Side-chain swaps in a minibinder against ClpS

The target was the ATP-dependent Clp protease adapter protein ClpS: MHRDLHMMSDRSEDDGDTSILTATKPKTKRPPLYKVLLLNDDFTPMEFVVHVLERFFGLNHAQAFEIMLTVHKKGVAVVGVFSHEIAETKVAQVMDFARRHQHPLQCTMEKEE

The starting minibinder had this sequence: RNFRPPDRRRMREAREDFRRLLRRNPEPTDREARRFAERYADMAEDDLLYALLPAGFTSRMGRMLLRILRELQ

Predicted starting complex, target first:
Amino acid sequence: MHRDLHMMSDRSEDDGDTSILTATKPKTKRPPLYKVLLLNDDFTPMEFVVHVLERFFGLNHAQAFEIMLTVHKKGVAVVGVFSHEIAETKVAQVMDFARRHQHPLQCTMEKEE
Amino acid sequence: RNFRPPDRRRMREAREDFRRLLRRNPEPTDREARRFAERYADMAEDDLLYALLPAGFTSRMGRMLLRILRELQ
């Protein structure tokens, strides 16, 4: 069981005297989510970027094409939003796959907010 | 052209023409690329890029084609 956190609620300004009872309050924080980003470069083939999006992010061909165009036109695109652990896995998978195929494609993540 | 839906036949035609262009010259000159783009200037930019995608070209080549298409408008 949980509550993690709880409990702590604490922000420190709670008056605390009913702290076990105040621990019944819902937590105010949610787990952070992370954006996974692809960056444009002049050398990675556009078809490879589409393939990466289909393979690692489960996008269909049209969806992957649209995101690839965003990368090309804007320099960067968000390709998905995930928990910290999943985002790290996606970044590692994409980077490893691109390097094995000798492409400089860059993938990174940042906290959403 | 008044209406520009994705047309599978037109896209295949553009793709085959682009493949032929690349076989003749893997690094097309501006004039070669322009001649190709003029034939397909009626296609929306995104539709043309979508059609050419299986020919496997770089972002640099995509930018060149888009620049030319915008000049032809």
């Amino acid at each position: 069981m949980h509550r993690d956190l709880h409990m702590m609620s604490d922000r420190s300004e709670d008056d605390g005297d009913t702290s076990i009872l105040t621990a019944t309050k819902p937590k105010t924080k949610r787990p952070p989510l992370y954006k996974v980003l692809l960056l444009n470069d002049d050398f990675t083939p556009m078809e490879f970027v589409v393939h990466v999006l289909e393979r690692f992010f489960g996008l269909n061909h049209a969806q992957a094409f649209e995101i690839m165009l965003t990368v090309h036109k804007k320099g960067v695109a968000v390709v998905g939003v995930f928990s910290h652990e999943i985002a790290e896995t996606k970044v590692a998978q994409v980077m490893d796959f691109a390097r094995r195929h000798q492409h400089p494609l860059q993938c990174t993540m940042e906290k959403e907010e | 052209r008044n209406f520009r839906p994705p047309d599978r036949r037109r896209m295949r035609e553009a793709r085959e023409d682009f493949r032929r262009l690349l076989r003749r010259n893997p690094e097309p000159t501006d004039r070669e690329a322009r001649r190709f783009a003029e034939r397909y200037a009626d296609m929306a930019e995104d539709d043309l890029l979508y059609a050419l995608l299986p020919a496997g070209f770089t972002s640099r080549m995509g930018r060149m084609l888009l620049r030319i298409l915008r000049e032809l408008q």

Nothing here was measured in a laboratory; every structure and every outcome is a prediction.

1. The first swap was Leu53Gln, in helix 3 of the binder, where the leucine lay against Met46, Glu47, Val50 and Phe65 of the target. The variant ranked far lower than the start, which remained the working design. No reliable binding pose emerged. A polar amide was probably a poor match for this largely hydrophobic patch.

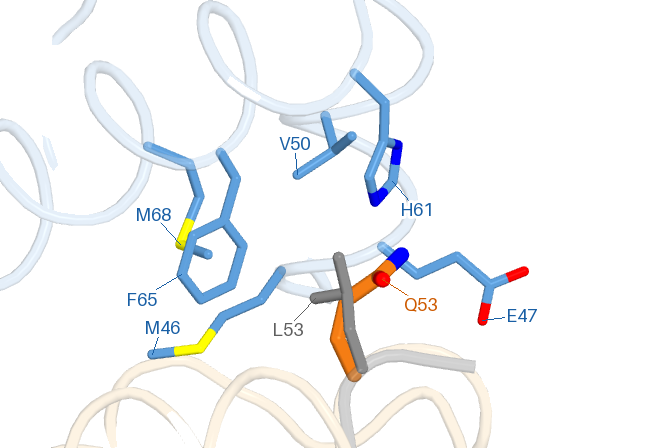
Leu53Gln is shown with the old side chain in gray, the new one in orange, and target residues including Met46, Val50 and Phe65 in blue. Each close-up shows one of several predicted models, with close polar atoms joined by dashes; the text follows the consensus of the predictions, so the two can differ.

2. Phe57Asn changed the binder loop between helices 3 and 4. The phenylalanine had rested against target Met46, and their backbones shared a hydrogen bond. This variant ranked far lower and could not be placed on the target with confidence. Asparagine can make the same backbone bond, so the loss of the ring was the likelier cause.

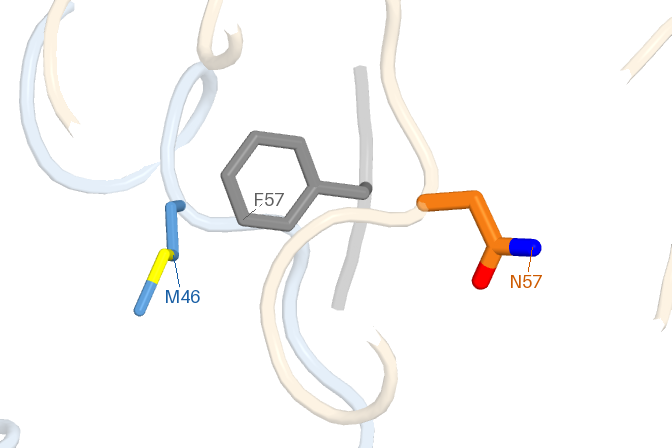
Phe57Asn is shown beside target Met46.

3. Leu53Gly + Arg60His removed the binder's leucine from the hydrophobic patch and replaced a helix 4 arginine that only grazed target Asp42 and Phe43. The pair ranked far lower, with no dependable pose. Glycine offers no side chain for packing and tends to loosen helices, which made it the likelier culprit, though the swaps were not separated.

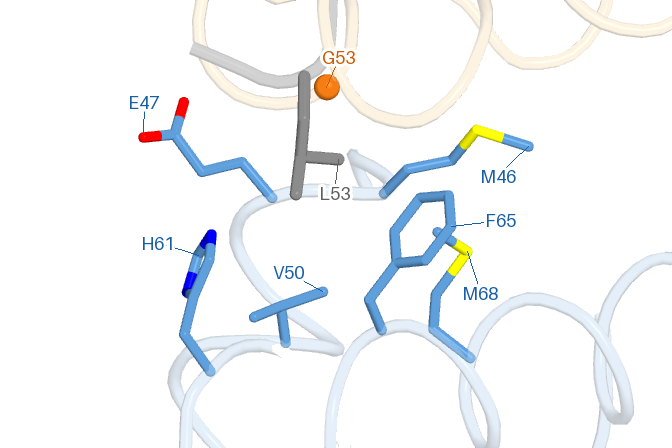
Leu53Gly is shown with target Met46, Glu47, Val50 and Phe65.

4. Next came Pro54Asn + Arg63Tyr. Binder Pro54, in helix 3, brushed target Glu47, while Arg63, in helix 4, formed a salt bridge with target Asp42 and leaned on His72. The result ranked far lower. The complex was too uncertain to show new contacts, and either swap could have been responsible.

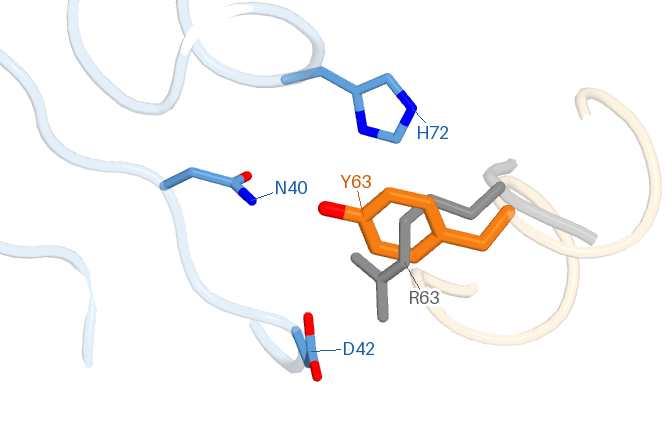
Arg63Tyr is shown with target Asn40, Asp42 and His72.

5. Pro54Asp changed only the binder's proline, with its faint contact to target Glu47. It ranked far lower and gave no trustworthy pose. So small a contact hardly explained the loss. Aspartate may have been repelled by Glu47, or the proline may have shaped the approach to the loop, which would also fit variant 4.

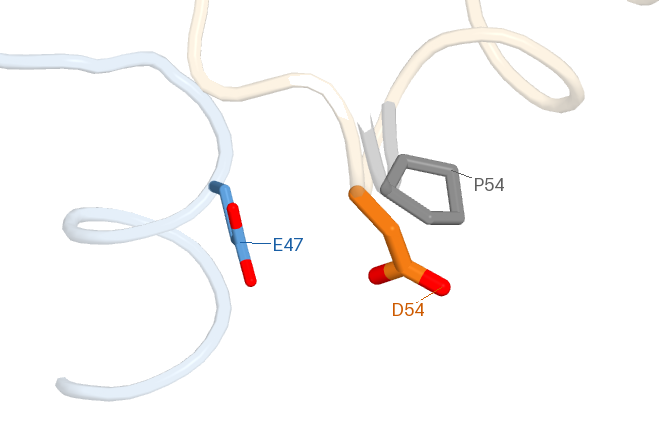
Pro54Asp is shown beside target Glu47.

6. Leu53Tyr put an aromatic ring where the binder's leucine met target Met46, Glu47, Val50 and Phe65. The variant ranked about level with the working design and was not kept. Tyrosine preserved those contacts, reached target Met68 and hydrogen-bonded to His61, while binder Asp46 lost its packing against target Leu69. The patch seemed to accept either large, mostly nonpolar side chain without rewarding the extra reach.

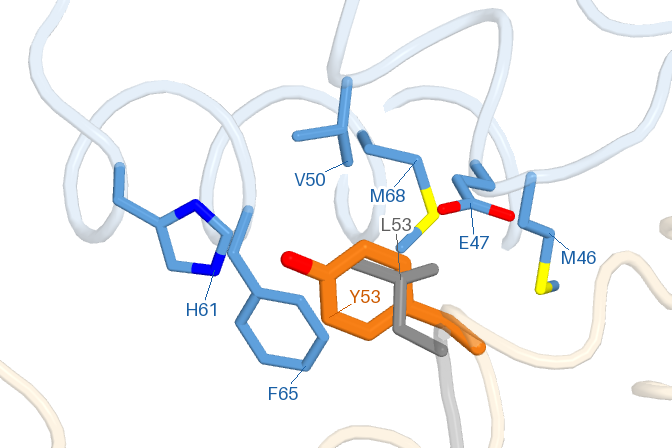
Leu53Tyr is shown with target Met46, Val50, His61, Phe65 and Met68.

7. Leu66Arg replaced a leucine in the binder's helix 4 that scarcely reached target His72. This variant ranked far higher and became the working design. The arginine hydrogen-bonded to target His72 and lay along both His72 and Lys73. Elsewhere, binder Arg60 gained a salt bridge with target Asp42, while binder Ser59 let go of target Asp41 and Asp42. A longer side chain with a polar tip probably suited this polar edge of the site.

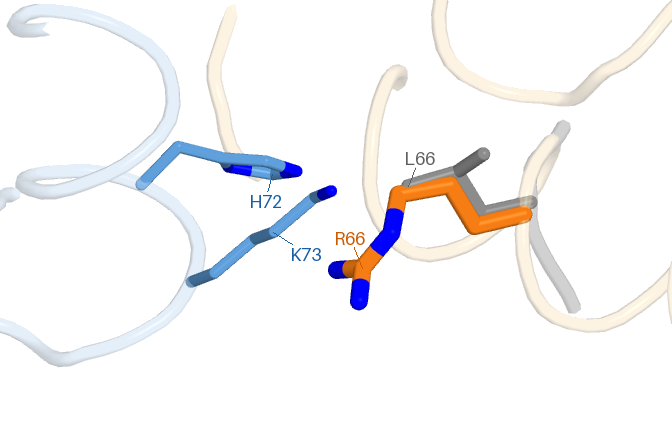
Leu66Arg is shown with target His72 and Lys73.

8. Arg4Pro + Ser59Phe combined two distant binder positions. Arg4 sat in a loop with no lasting target contact, and Ser59, in helix 4, hydrogen-bonded to target Asn40 and His72. The pair ranked higher, and both swaps were carried forward. Phe59 nestled among target Asn40, Thr44, Met46, Val49, Met68, Val71 and His72, and its backbone bonded to that of Thr44. Binder Glu45 gained a hydrogen bond to target His72 as binder Arg66 lost its own, and binder Phe3 left target Phe65 and Glu66. Filling a largely hydrophobic pocket was the likely benefit, although a contribution from the proline could not be excluded.

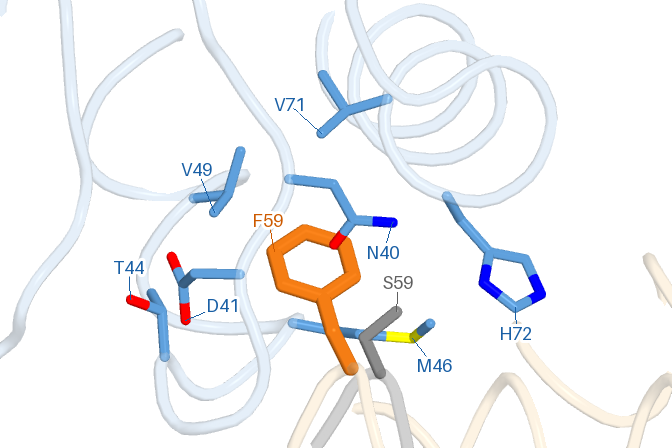
Ser59Phe is shown with target Asn40, Thr44, Met46, Val49, Val71 and His72.

9. Thr58Met + Arg60Asn altered the binder on both sides of Phe59. Thr58, in the loop, touched target Phe43 and Thr44 and hydrogen-bonded to the backbone of Asp42. Binder Arg60 lay against that aspartate and shared a backbone bond with it. Together the swaps ranked far lower. Methionine kept the packing but lost the hydrogen bond, asparagine kept only the backbone bond, and Phe59 traded target Asn40 and Val71 for Asp41 and Asp42. One or both original neighbors may have helped seat the ring.

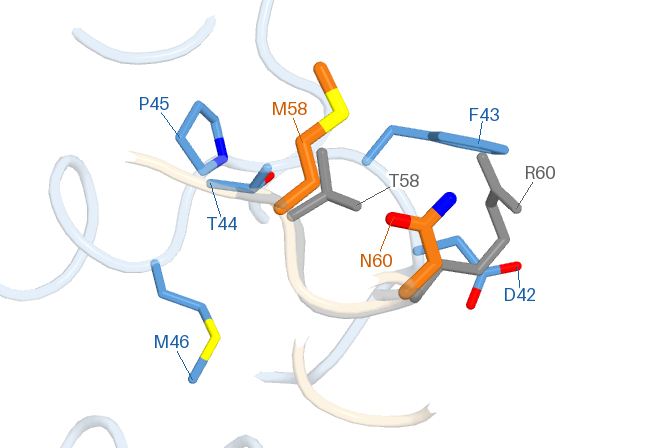
Thr58Met + Arg60Asn is shown with target Asp42, Phe43 and Thr44.

10. Gly62Val added a branched side chain in the binder's helix 4, where glycine made only glancing contact with target Met46 and His72. It ranked far lower, and no convincing complex was predicted. The helix probably passed too close to the target here to leave room for valine.

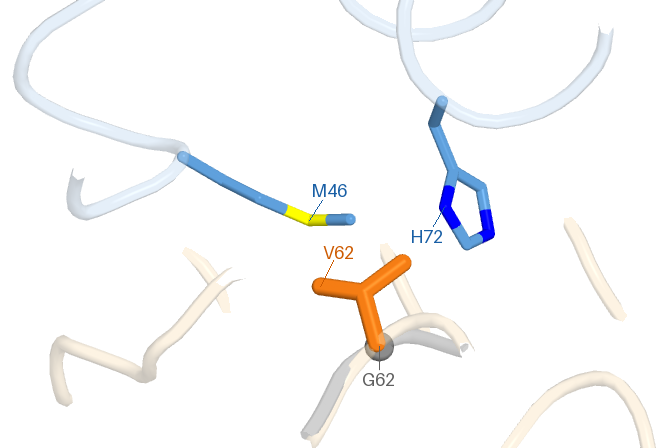
Gly62Val is shown with target Met46 and His72.

11. Tyr50Gly + Arg63Ala trimmed two large binder side chains. Tyr50, in helix 3, rested on target His61 and Phe65. Binder Arg63 hydrogen-bonded to target Asn40 and the backbone of Asp41, and formed a salt bridge with Asp42. The ranking was essentially unchanged, and the working design stayed as it was. Glycine merely skimmed target Phe65 and alanine target His72, while binder Arg66 regained its hydrogen bond to His72. The lost contacts were apparently dispensable, or were offset by adjustments elsewhere.

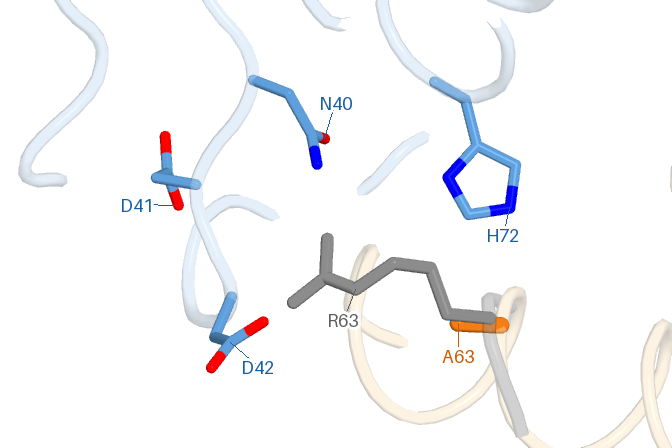
Arg63Ala is shown with target Asn40, Asp41, Asp42 and His72.

12. Asp46Thr + Arg66Leu changed two binder residues near target Lys73. Asp46, in helix 3, formed a salt bridge with that lysine and touched target Leu69, while Arg66 lay against target His72 and Lys73, close to the lysine's like charge. This combination ranked far lower. Threonine retained only Leu69 and leucine only His72, although binder Glu45 picked up a salt bridge to Lys73. Undoing the swap from variant 7 probably hurt, and removing the aspartate may have added to the cost.

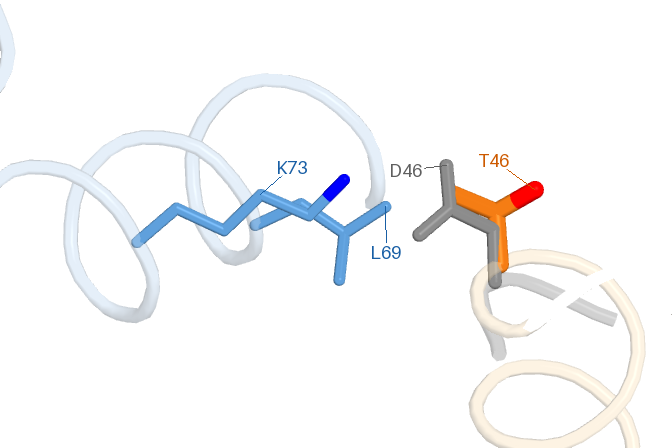
Asp46Thr is shown with target Leu69 and Lys73.

13. Phe59Arg replaced the binder ring that occupied the pocket lined by target Met46, Val49, Met68 and Val71. The variant ranked far lower and had no reliable pose. Arginine was probably too long, or its charge too costly to bury among those nonpolar side chains, even with target aspartates nearby.

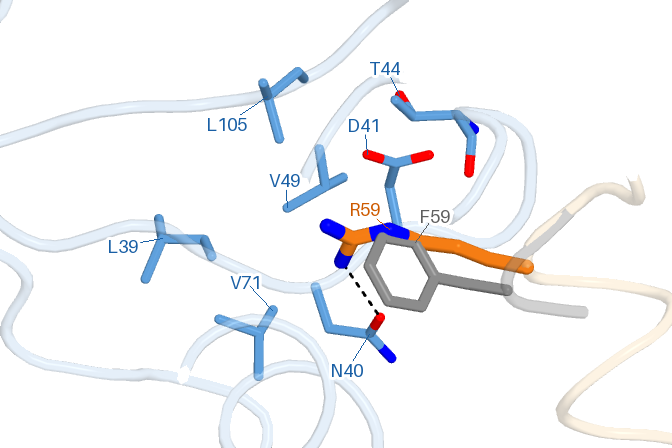
Phe59Arg is shown with target Asn40, Asp41, Thr44, Val49 and Val71.

14. Leu49Ile reshaped a residue in the binder's helix 3 that lightly touched target Phe65, Leu69 and His72. It ranked on a par with the working design and was not adopted. Isoleucine sat more firmly against Phe65 and Leu69, but binder Leu53 lost contact with target Val50, and binder Arg63 lost its bond to target Asn40. The gains and losses may have cancelled.

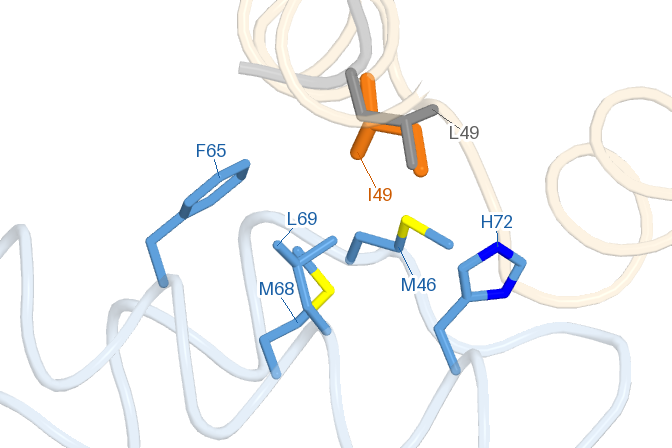
Leu49Ile is shown with target Phe65, Leu69 and His72.

15. Glu45Ala removed a glutamate in the binder's helix 3 that hydrogen-bonded to target His72. The variant ranked lower. Alanine made no persistent contact, and several others slipped, including that of binder Phe59 with target Asn40. The glutamate may have helped hold the binder in position beside target His72 and the positively charged Lys73.

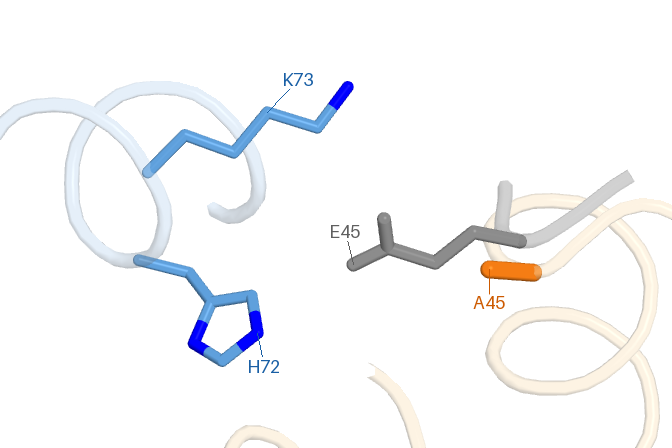
Glu45Ala is shown with target His72 and Lys73.

16. Glu45Tyr exchanged the same binder glutamate, the partner of target His72, for an aromatic residue. This too ranked lower. Tyrosine kept a hydrogen bond to His72 and added packing against His72 and Lys73, but binder Leu53, Thr58 and Arg63 each lost a contact. The hydrogen bond alone thus seemed insufficient, and glutamate's charge or shape probably mattered as well.

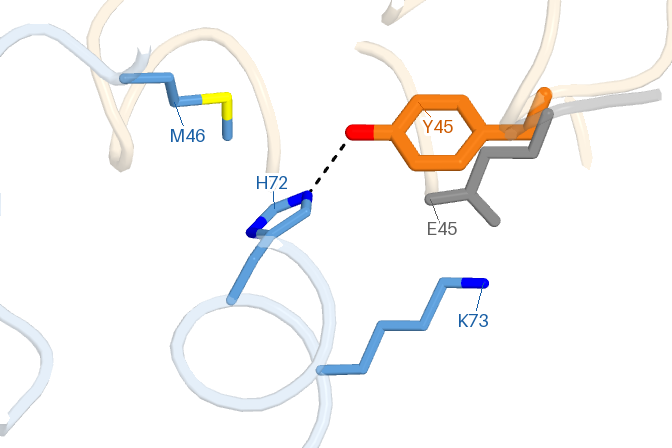
Glu45Tyr is shown with target Met46, His72 and Lys73.

17. Asp46Phe replaced the binder aspartate that touched target Leu69 and paired with Lys73. The swap ranked far lower. The ring spread over target Phe65, Glu66 and Leu69, but the salt bridge disappeared, as did the bond from binder Glu45 to target His72. Extra packing apparently could not replace a negative charge here, a reading consistent with the threonine in variant 12.

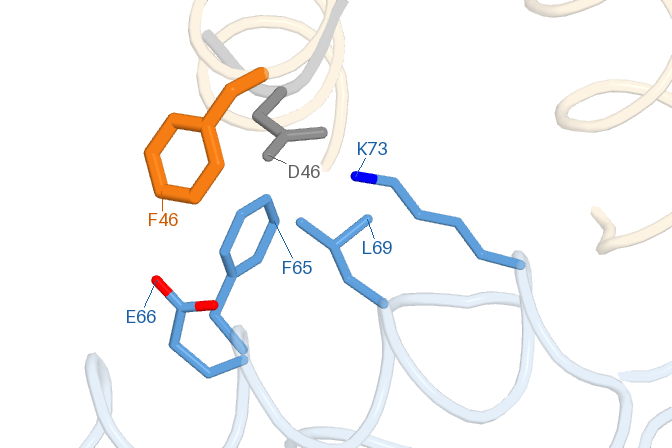
Asp46Phe is shown with target Phe65, Glu66, Leu69 and Lys73.

18. Leu53Tyr + Phe59Met changed both the binder leucine on the patch around target Val50 and Phe65 and the binder ring in the pocket. The pair ranked about the same as the working design, which was retained. Tyrosine touched target Glu47, Val50 and Phe65. Methionine contacted target Asp41, Asp42, Met46, Val49, Met68 and His72, and kept the backbone bond to Thr44. A flexible hydrophobic side chain seemed able to stand in for the ring, at least alongside Tyr53.

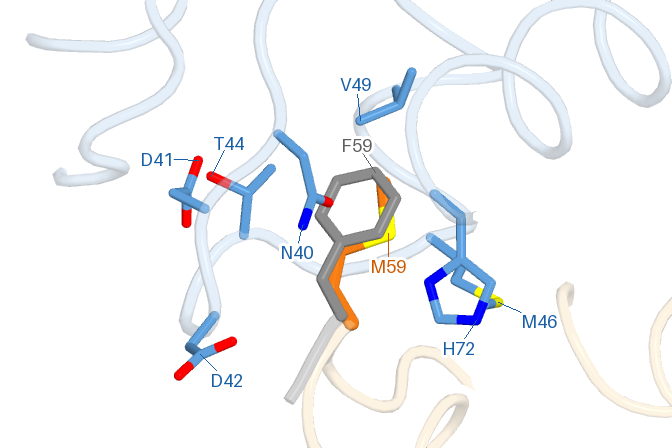
Phe59Met is shown with target Asp41, Asp42, Thr44, Met46, Val49 and His72.

19. Leu53Tyr + Arg63His joined the same swap on the hydrophobic patch to a change in the binder arginine that bonded to target Asn40, Asp41 and Asp42. This variant ranked far lower. Tyrosine covered the patch and hydrogen-bonded to target His61. Histidine kept the bond to Asn40 and pressed against target His72, which lost its contacts with binder Glu45 and Arg66. Since Tyr53 and Ala63 had each been tolerated in other variants, crowding by histidine was a likelier cause than the missing salt bridge, though this was not tested alone.

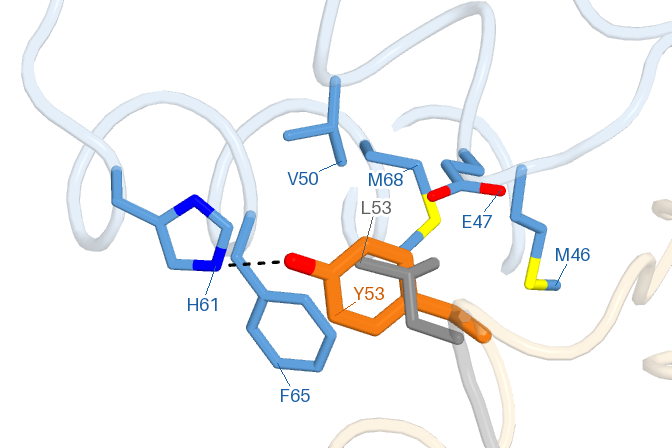
Leu53Tyr is shown with target Met46, Glu47, Val50, His61 and Phe65.

The best design overall was variant 8, which carried Arg4Pro + Ser59Phe + Leu66Arg. It ranked far higher than the start, and its interface was predicted with confidence.

Its sequence was: RNFPPPDRRRMREAREDFRRLLRRNPEPTDREARRFAERYADMAEDDLLYALLPAGFTFRMGRMLRRILRELQ

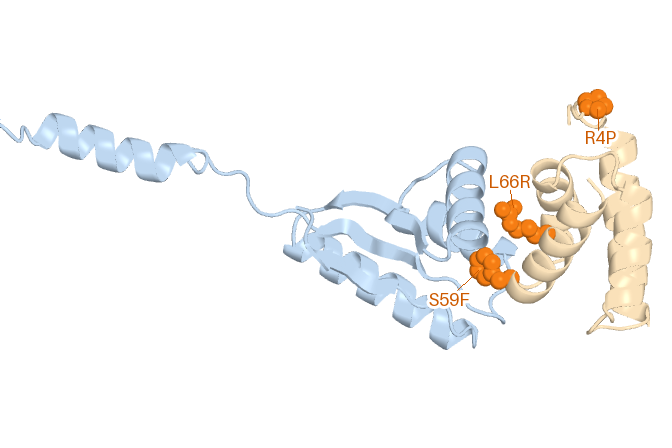
The final complex is shown with the target in pale blue, the binder in pale orange, and side chains that differ from the start as orange spheres.

Against ClpS, the predictions favored a hydrophobic center. At binder position 59, phenylalanine filled the pocket around target Met46, Val49 and Met68, with methionine a plausible alternative. Leucine or tyrosine at binder position 53 covered the patch at target Val50 and Phe65, and binder Phe57 lay over target Met46. Binder residues 57 to 60 also made hydrogen bonds to the target backbone at Asp42, Thr44 and Met46, and the rankings favored leaving the Thr58 and Arg60 pair intact.

Beside target His72 and Lys73, the predictions favored acidic side chains at binder positions 45 and 46 and arginine at 66. Binder Tyr50 and Arg63 could be trimmed together despite their many contacts, whereas Pro54 and Gly62 were sensitive despite having almost none. The changes to avoid in the binder, by these predictions, were polar amides at 53 or 57, arginine in the pocket, aspartate at 54, added bulk at 62, loss of either acid at 45 or 46 and, less certainly, a ring at 63.